Designing a minibinder against L-2-amino-thiazoline-4-carboxylic acid hydrolase

The surface covered by the binder combines helices, strands and loops, with exposed aromatic and aliphatic side chains bordered by charged ones. It belongs to L-2-amino-thiazoline-4-carboxylic acid hydrolase from Alphaproteobacteria, and the sequence here may be one domain of that enzyme.

Target: MQDALADVSLKEVEVEMRRHDKEVLEFDVTRCRFAEFFRALGEPELGALLICETDFDIASASEGEVTLNRSQTIMQGAPSCTFRYKFAPRQ

Starting binder, 93 residues: SISWREVASGIVQIVDENDDPSEIVEKISEFILDVLKKAGDIKLAILAWFLASQLLPDKFEELGSPSKEEVKKALKKFKENGKELVKEIKKRS

Co-folded model of the target and the binder:
Amino acid sequence: MQDALADVSLKEVEVEMRRHDKEVLEFDVTRCRFAEFFRALGEPELGALLICETDFDIASASEGEVTLNRSQTIMQGAPSCTFRYKFAPRQ
Amino acid sequence: SISWREVASGIVQIVDENDDPSEIVEKISEFILDVLKKAGDIKLAILAWFLASQLLPDKFEELGSPSKEEVKKALKKFKENGKELVKEIKKRS
């Protein structure tokens, strides 16, 4: 079977692609509409819990098969969300 | 096996074809779980969840009728369904 992740495209979202190969998928989200929604409500902490933390929880469940590092988010006031996914090497 | 294009198309189709925020959330969750169960590909399921999360706010805004409370309710359900995805991934890790 081919590695389906080699073909991943994020054209449906507002991202700036950084690096994409079999081991990593790195991109910056440049506009987060959920951040706009929760800030307008005055509830950015709730938005972080419902949306942003879930990304980490799901990646962590894989116990090292997929690792997510994200140093900043728009929800918390940064200019972008810096997604850095790493995938375990194939055997 | 299923490709990323097929997964992404399935998510886009669910978002496009449905008008109820809670129904969209439920159908997306069912689709992603089905992908994981049939393909066994944890990486695809995780990226599918990310894609879904990025498409929902544009769709909810486009519908025009959901109140802010209806959107919050649907997003709380999305979080709860994410916990179910966590459980399924852990079974396979």

All structures and binding effects described here are computed, not measured. The binder's helix 3 lies across the target's strands and adjoining helices, while helix 4 runs along the target's helices from F37 to S62. Replacements always refer to the binder. Each mutant is compared with the parent, meaning the best design so far.

1. Compared with the parent, I42L/K43N/I89P shows a large loss of predicted affinity. In the parent, I42 meets target E65, K43 lies against target L5, V66 and F87, and I89 covers target A61 and S62. The mutant cannot be placed reliably. Asparagine shortens the reach at 43 and proline may disrupt helix 4, but their effects cannot be separated.

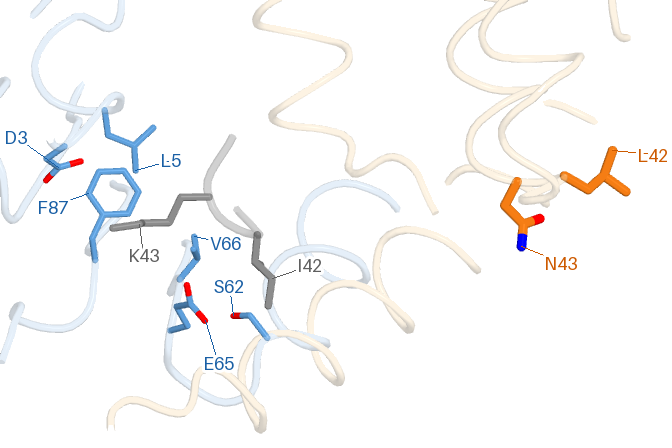
K43N and I42L laid onto the parent's pose near target L5, E65, V66 and F87, with old side chains gray, new ones orange and target residues blue. These views use one predicted model apiece and draw its polar contacts as dashes; some don't hold up in repeat predictions, and the text doesn't count them.

2. The modelled interface after K43P/K79I is much less stable. Binder K79 ordinarily hydrogen-bonds to the target's L49 backbone and T54 and forms a salt bridge with target D57. Isoleucine's side chain can do none of this, and proline at 43 probably strains helix 3. No dependable binding arrangement emerges.

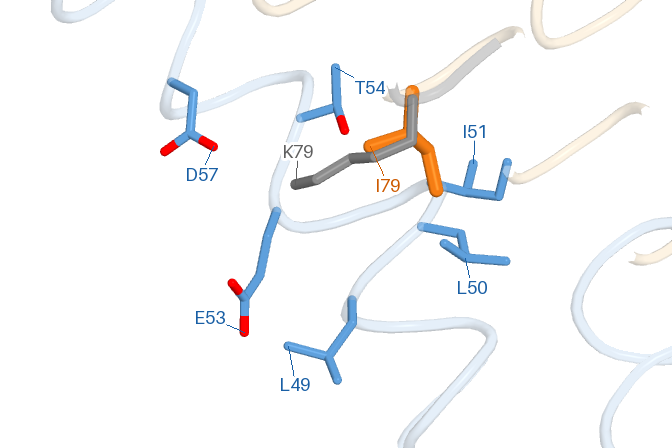
K79I laid onto the parent's pose near target L49, L50, T54 and D57.

3. The short version for Q54D/E61D: much worse predicted binding. In the parent's helix 3, Q54 rests against target V13 and E61 only grazes target R33. The mutant's position is too uncertain to give contacts. Aspartate favors helices poorly, and at 54 it may be repelled by target E12 and E14.

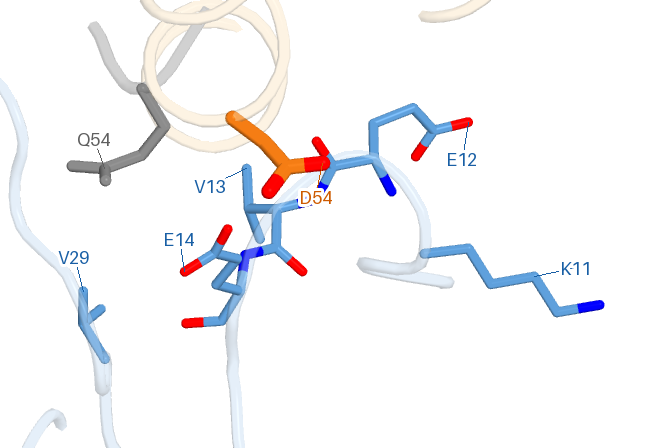
Q54D laid onto the parent's pose near target E12, V13 and E14.

4. Relative to the parent, P57S/K72L gains predicted affinity. Serine keeps proline's contacts with target R33 and F34. In helix 4, position 72 trades a salt bridge with target E43 and contact with target L46 for contact with target F38, while binder F60 reaches target F34. Leucine suits an aromatic patch, and removing proline may relax helix 3; either could help. Both replacements enter the parent.

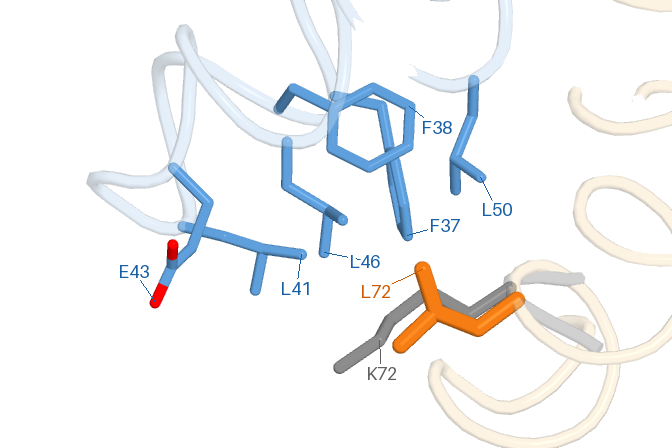
K72L among target F37, F38, L41, E43 and L46.

5. With I42L/L72F, the modelled interface is less stable. Binder L42 adds target V66 to its contact with E65, and F72 spreads from target F38 onto F37, L41 and L46. Elsewhere, binder L47 leaves target Y85, and binder S93 loses its hydrogen bond to the target's A61 backbone. These distant losses may outweigh the broader local packing.

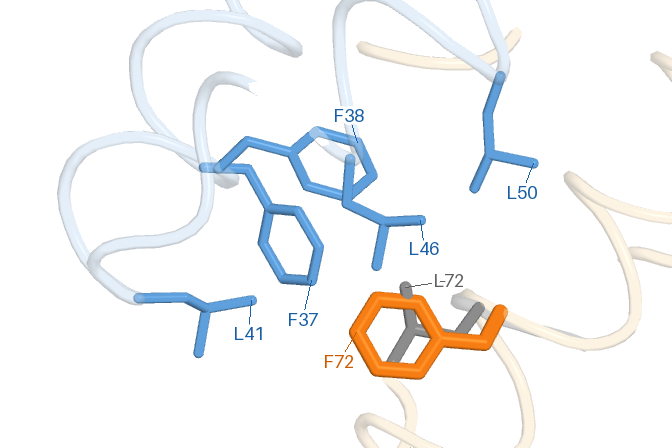
L72F beside target F37, F38, L41 and L46.

6. For I46F/Q54K, the prediction is much worse binding. In helix 3, F46 keeps target I58 but exchanges V66 for Y85, while neighboring binder L47 loses target L25 and Y85. The ring may be crowding out the leucine. Binder K54 leaves target V13 for a salt bridge with E14, but also approaches the like charge of R33.

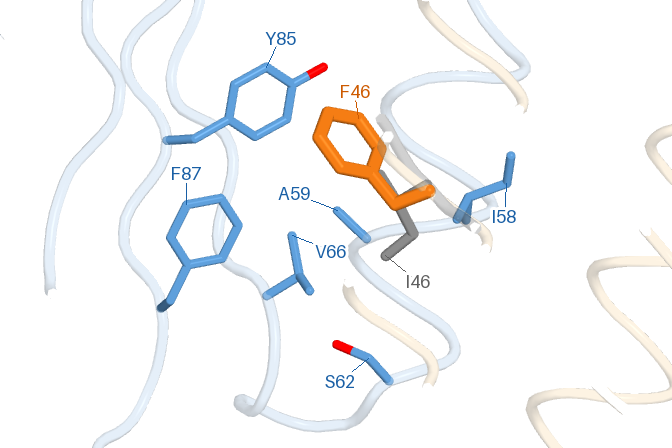
I46F among target I58, V66, Y85 and F87.

7. The binder carrying F50N/L85K loses a great deal of predicted affinity. The parent's F50 sits against target F27, V29 and F83 on the strands, and its L85 covers target I58 from helix 4. The mutant finds no convincing placement, plausibly because burying an amide and a charge against these nonpolar groups is costly.

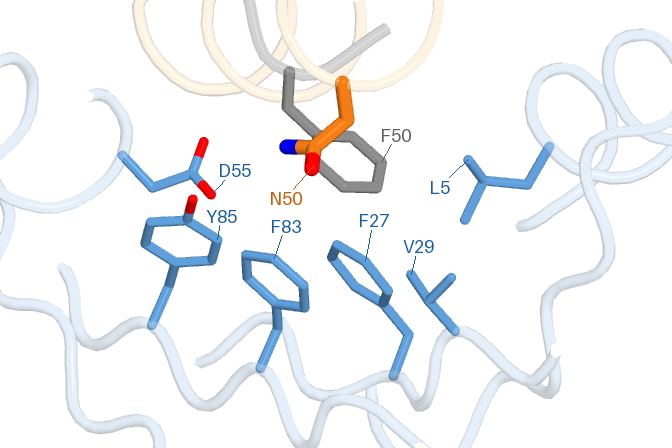
F50N near target F27, V29, F83 and Y85.

8. After I46F/K68F, the modelled interface is far less stable. The parent's I46 touches target I58 and V66, and its K68 touches target L41. The new contacts are unknown because the complex is too uncertain. Both mutants containing I46F fare badly, suggesting limited room at 46, although each has another replacement.

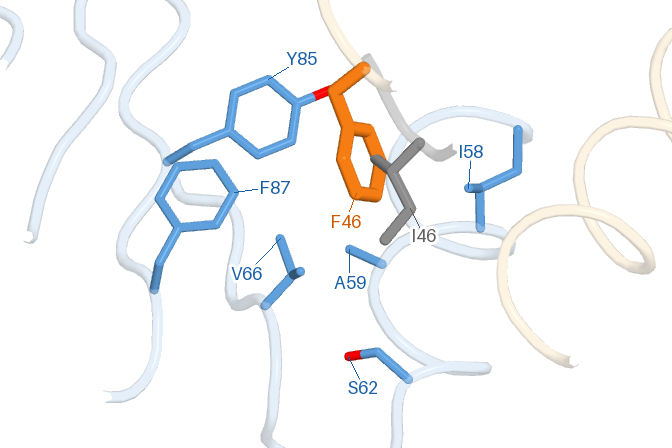
I46F near target I58, A59, V66 and Y85.

9. In brief, L51K/L75H gives much worse predicted binding. Binder position 51 goes from brushing target V13 to a salt bridge with target D7. Position 75, previously nestled against target F34, F38 and I51, has no consistent partner as histidine, and the whole binder shifts. Losing this hydrophobic anchor in helix 4 may cost more than the salt bridge returns.

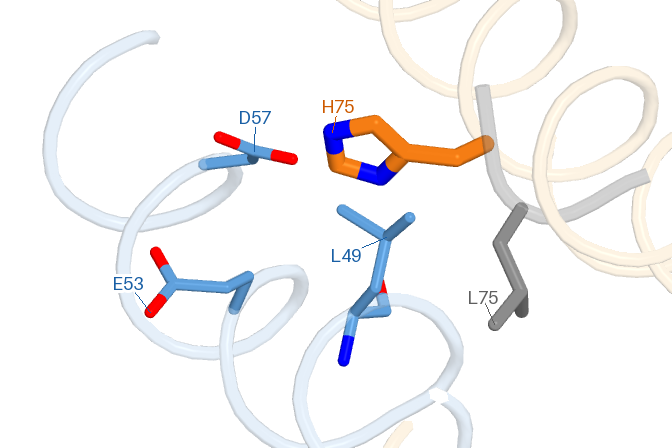
L75H, with the parent laid onto the new pose, near target L49, E53 and D57.

10. Against the parent, W49Y/S57L shows a loss of predicted affinity. Tyrosine still meets target T54 and I58, and leucine still meets target R33 and F34. However, binder L56 and F60 both leave target F34, even as binder S53 reaches it. A smaller ring at 49 or a bulky branch at 57 may loosen helix 3's fit.

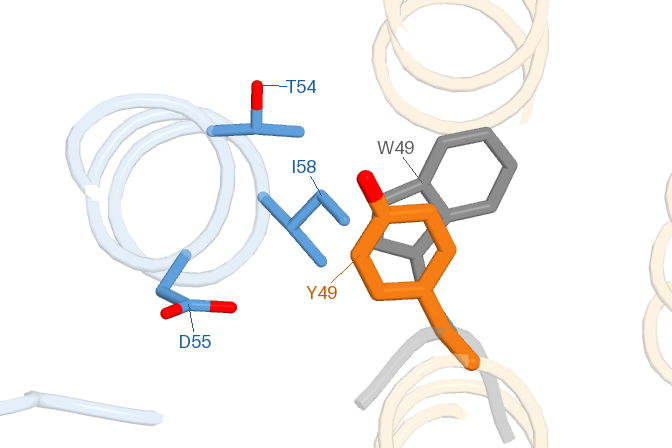
W49Y beside target T54, D55 and I58.

11. The interface modelled for L56M/V86E/I89N is much less stable. Binder M56 retains target F34. In helix 4, E86 leaves target I58 and hydrogen-bonds to target S60, but sits near the negative D57. Binder N89 swaps packing against target I58, A61 and S62 for a hydrogen bond to the A61 backbone. Charge repulsion and lost hydrophobic cover are likely costs.

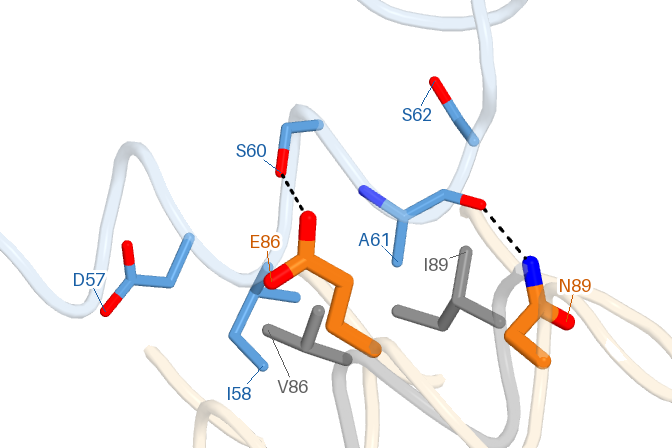
V86E and I89N along target D57, I58, S60, A61 and S62.

12. The short version for S57D/K79L/I89W: far worse predicted binding. With no trustworthy arrangement for the mutant, we reason from the parent. Leucine removes binder K79's bonds to the target's L49 backbone and D57, and tryptophan may be oversized against target A61 and S62. The effect of aspartate beside target R33 and F34 remains unclear.

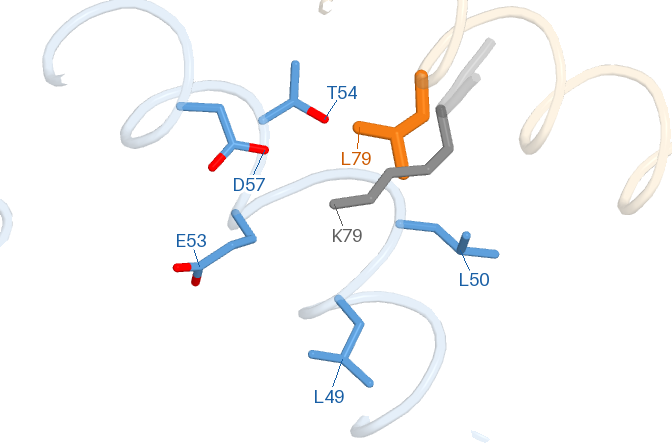
K79L near target L49, L50, T54 and D57.

13. Compared with the parent, K43W/Q54M/E61N shows essentially no change in predicted affinity. Binder W43 extends beyond target F87 to M1, L25, V66 and Y85, and M54 adds target V29 to V13. Meanwhile, binder L47 loses target L25 and Y85, and position 61 gives up both its salt bridge with target R33 and its unfavorable proximity to E36. Gains and losses may cancel, and the parent stays.

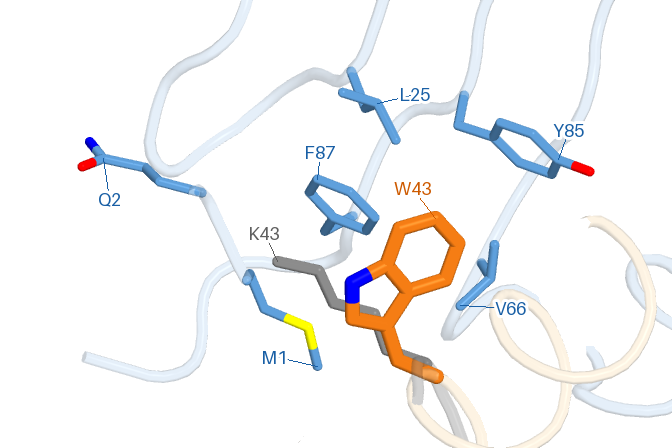
K43W among target M1, L25, V66, Y85 and F87.

14. The modelled interface after K43R/S57E/K79R is more stable. Binder R43 keeps target F87, adds L5, E65, V66 and R90 despite the last one's like charge, and forms a salt bridge with D3. Binder E57 lies against target C32 and F34 and hydrogen-bonds to the R33 backbone. Binder R79 keeps lysine's bonds and adds one to target T54. Long side chains that both pack and bond seem to suit these sites, though credit is shared. All three are carried forward.

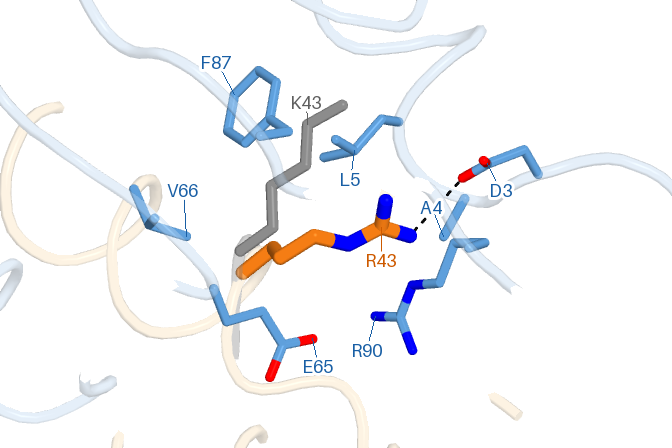
K43R among target D3, L5, E65, V66, F87 and R90.

15. For R79F/K90Q, expect much worse binding. Binder Q90 keeps lysine's contact with target A61. Binder F79 touches target L50, I51 and T54, but forfeits the hydrogen bonds to L49 and T54 and the salt bridge with D57. Every mutant with a hydrophobic residue at 79 has fared badly, which suggests these polar bonds matter.

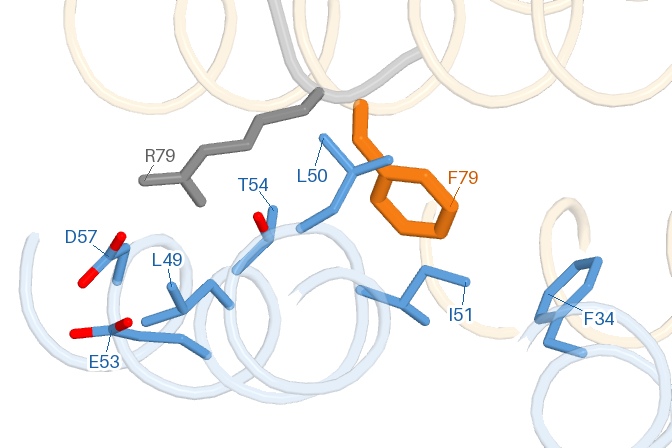
R79F beside target L49, L50, I51, T54 and D57.

16. The binder carrying V12I/F78H has lower predicted affinity than the parent. In helix 1, I12 makes fuller contact with target E12, while helix 4's position 78 loses its faint touch on target I51. Binder W4 also loses its hydrogen bond to the target's S9 backbone. These peripheral changes do not clearly explain the result.

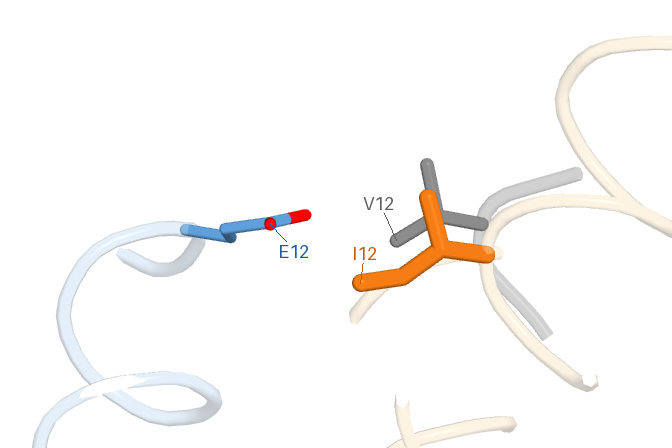
V12I next to target E12.

17. With R43K/L75F, the modelled interface is much less stable. Binder K43 retains only target F87, losing the salt bridge with D3 and the wider packing. Binder F75 adds target F37 to F34, F38 and I51, while binder W4 slips off target D7, V8 and S9. Lysine may be a poor substitute here, and the ring at 75 may be too bulky.

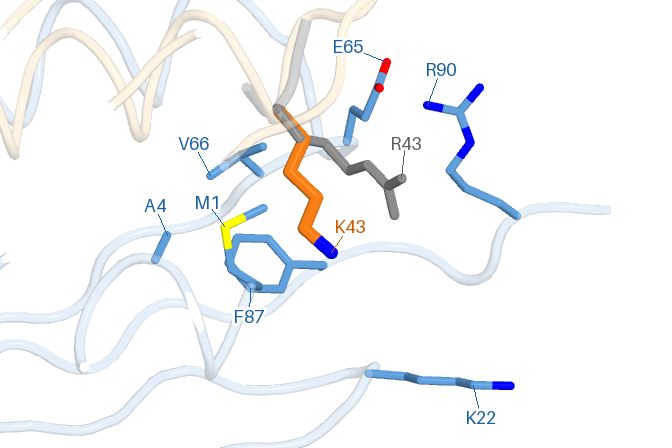
R43K near target E65, V66, F87 and R90.

18. In short, R43K/L51I/Q54M gives worse predicted binding. Binder K43 touches target V66 and F87 but again lacks the bridge to D3. Binder I51 reaches target L5, and M54 leaves target V13, only skimming V15. Binder W4 again loses its hold on target D7, V8 and S9. Two declines with R43K point toward arginine, without isolating it.

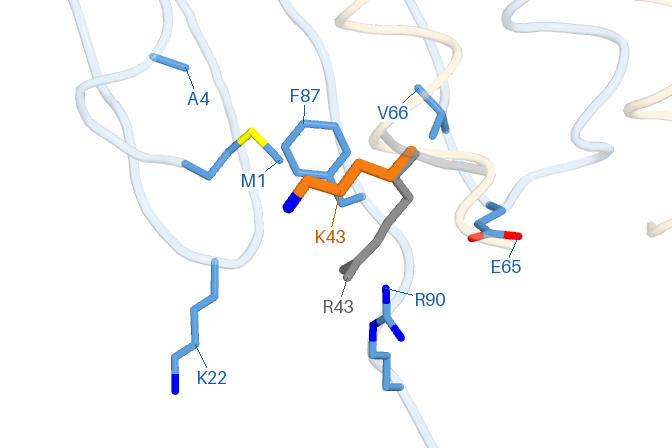
R43K near target A4, E65, V66 and F87.

19. Relative to the parent, L47E/Q54M shows a loss of predicted affinity. Binder L47 fills a hydrophobic site formed by target V8, L25, Y85 and F87; glutamate abandons it and touches only target M1, probably because burying its charge is unfavorable. Binder M54 moves from target V13 to L5, and binder W4 is displaced even with R43 present.

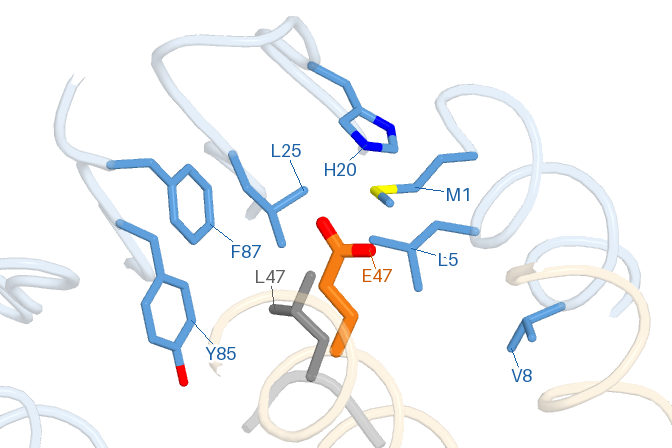
L47E near target M1, V8, L25, Y85 and F87.

The best design overall is mutant 14, which differs from the start by K43R/P57E/K72L/K79R. Its predicted binding is far better than the starting binder's, and its interface is modelled with confidence.

Final binder: SISWREVASGIVQIVDENDDPSEIVEKISEFILDVLKKAGDIRLAILAWFLASQLLEDKFEELGSPSKEEVLKALKKFRENGKELVKEIKKRS

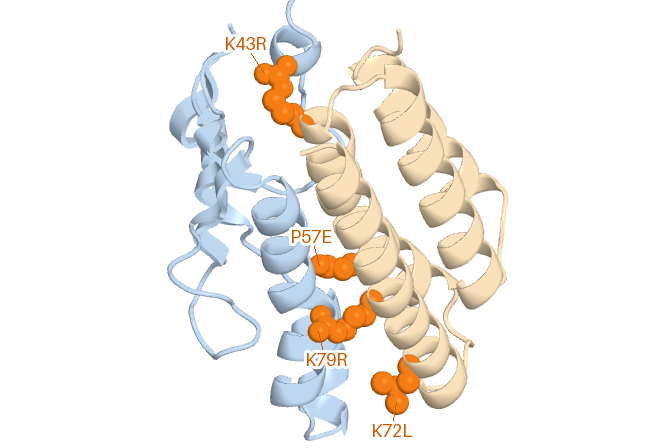
The final complex, with the target pale blue, the binder pale orange, and side chains that differ from the start as orange spheres.

What does this target want from a binder? Since replacements always came in groups, preferences at single positions are inferences. The predictions favor a hydrophobic center on helix 3: binder I46 and W49 against target I58, L47 against target L25, Y85 and F87, and F50 against target F27, V29 and F83. On helix 4, they favor leucines at 72 and 75 against the target's F34, F37 and F38 patch, and aliphatic residues at 85, 86 and 89 along target I58 to S62.

Around this center, the predictions favor long charged side chains. Binder R43 reaches target D3 while lying against V66 and F87, and binder R79 bonds to target L49, T54 and D57. Binder E57, D58 and E61 engage the region around target R33. From helix 1, binder W4 adds a hydrogen bond to the target's S9 backbone.

The predictions argue against polar or charged residues in the hydrophobic center, hydrophobic residues at 79, new prolines in the interface helices, and a negative charge facing target D57. They also give no support to phenylalanine at 46, 72 or 75: a larger side chain can touch more of the target while the interface as a whole is predicted to weaken.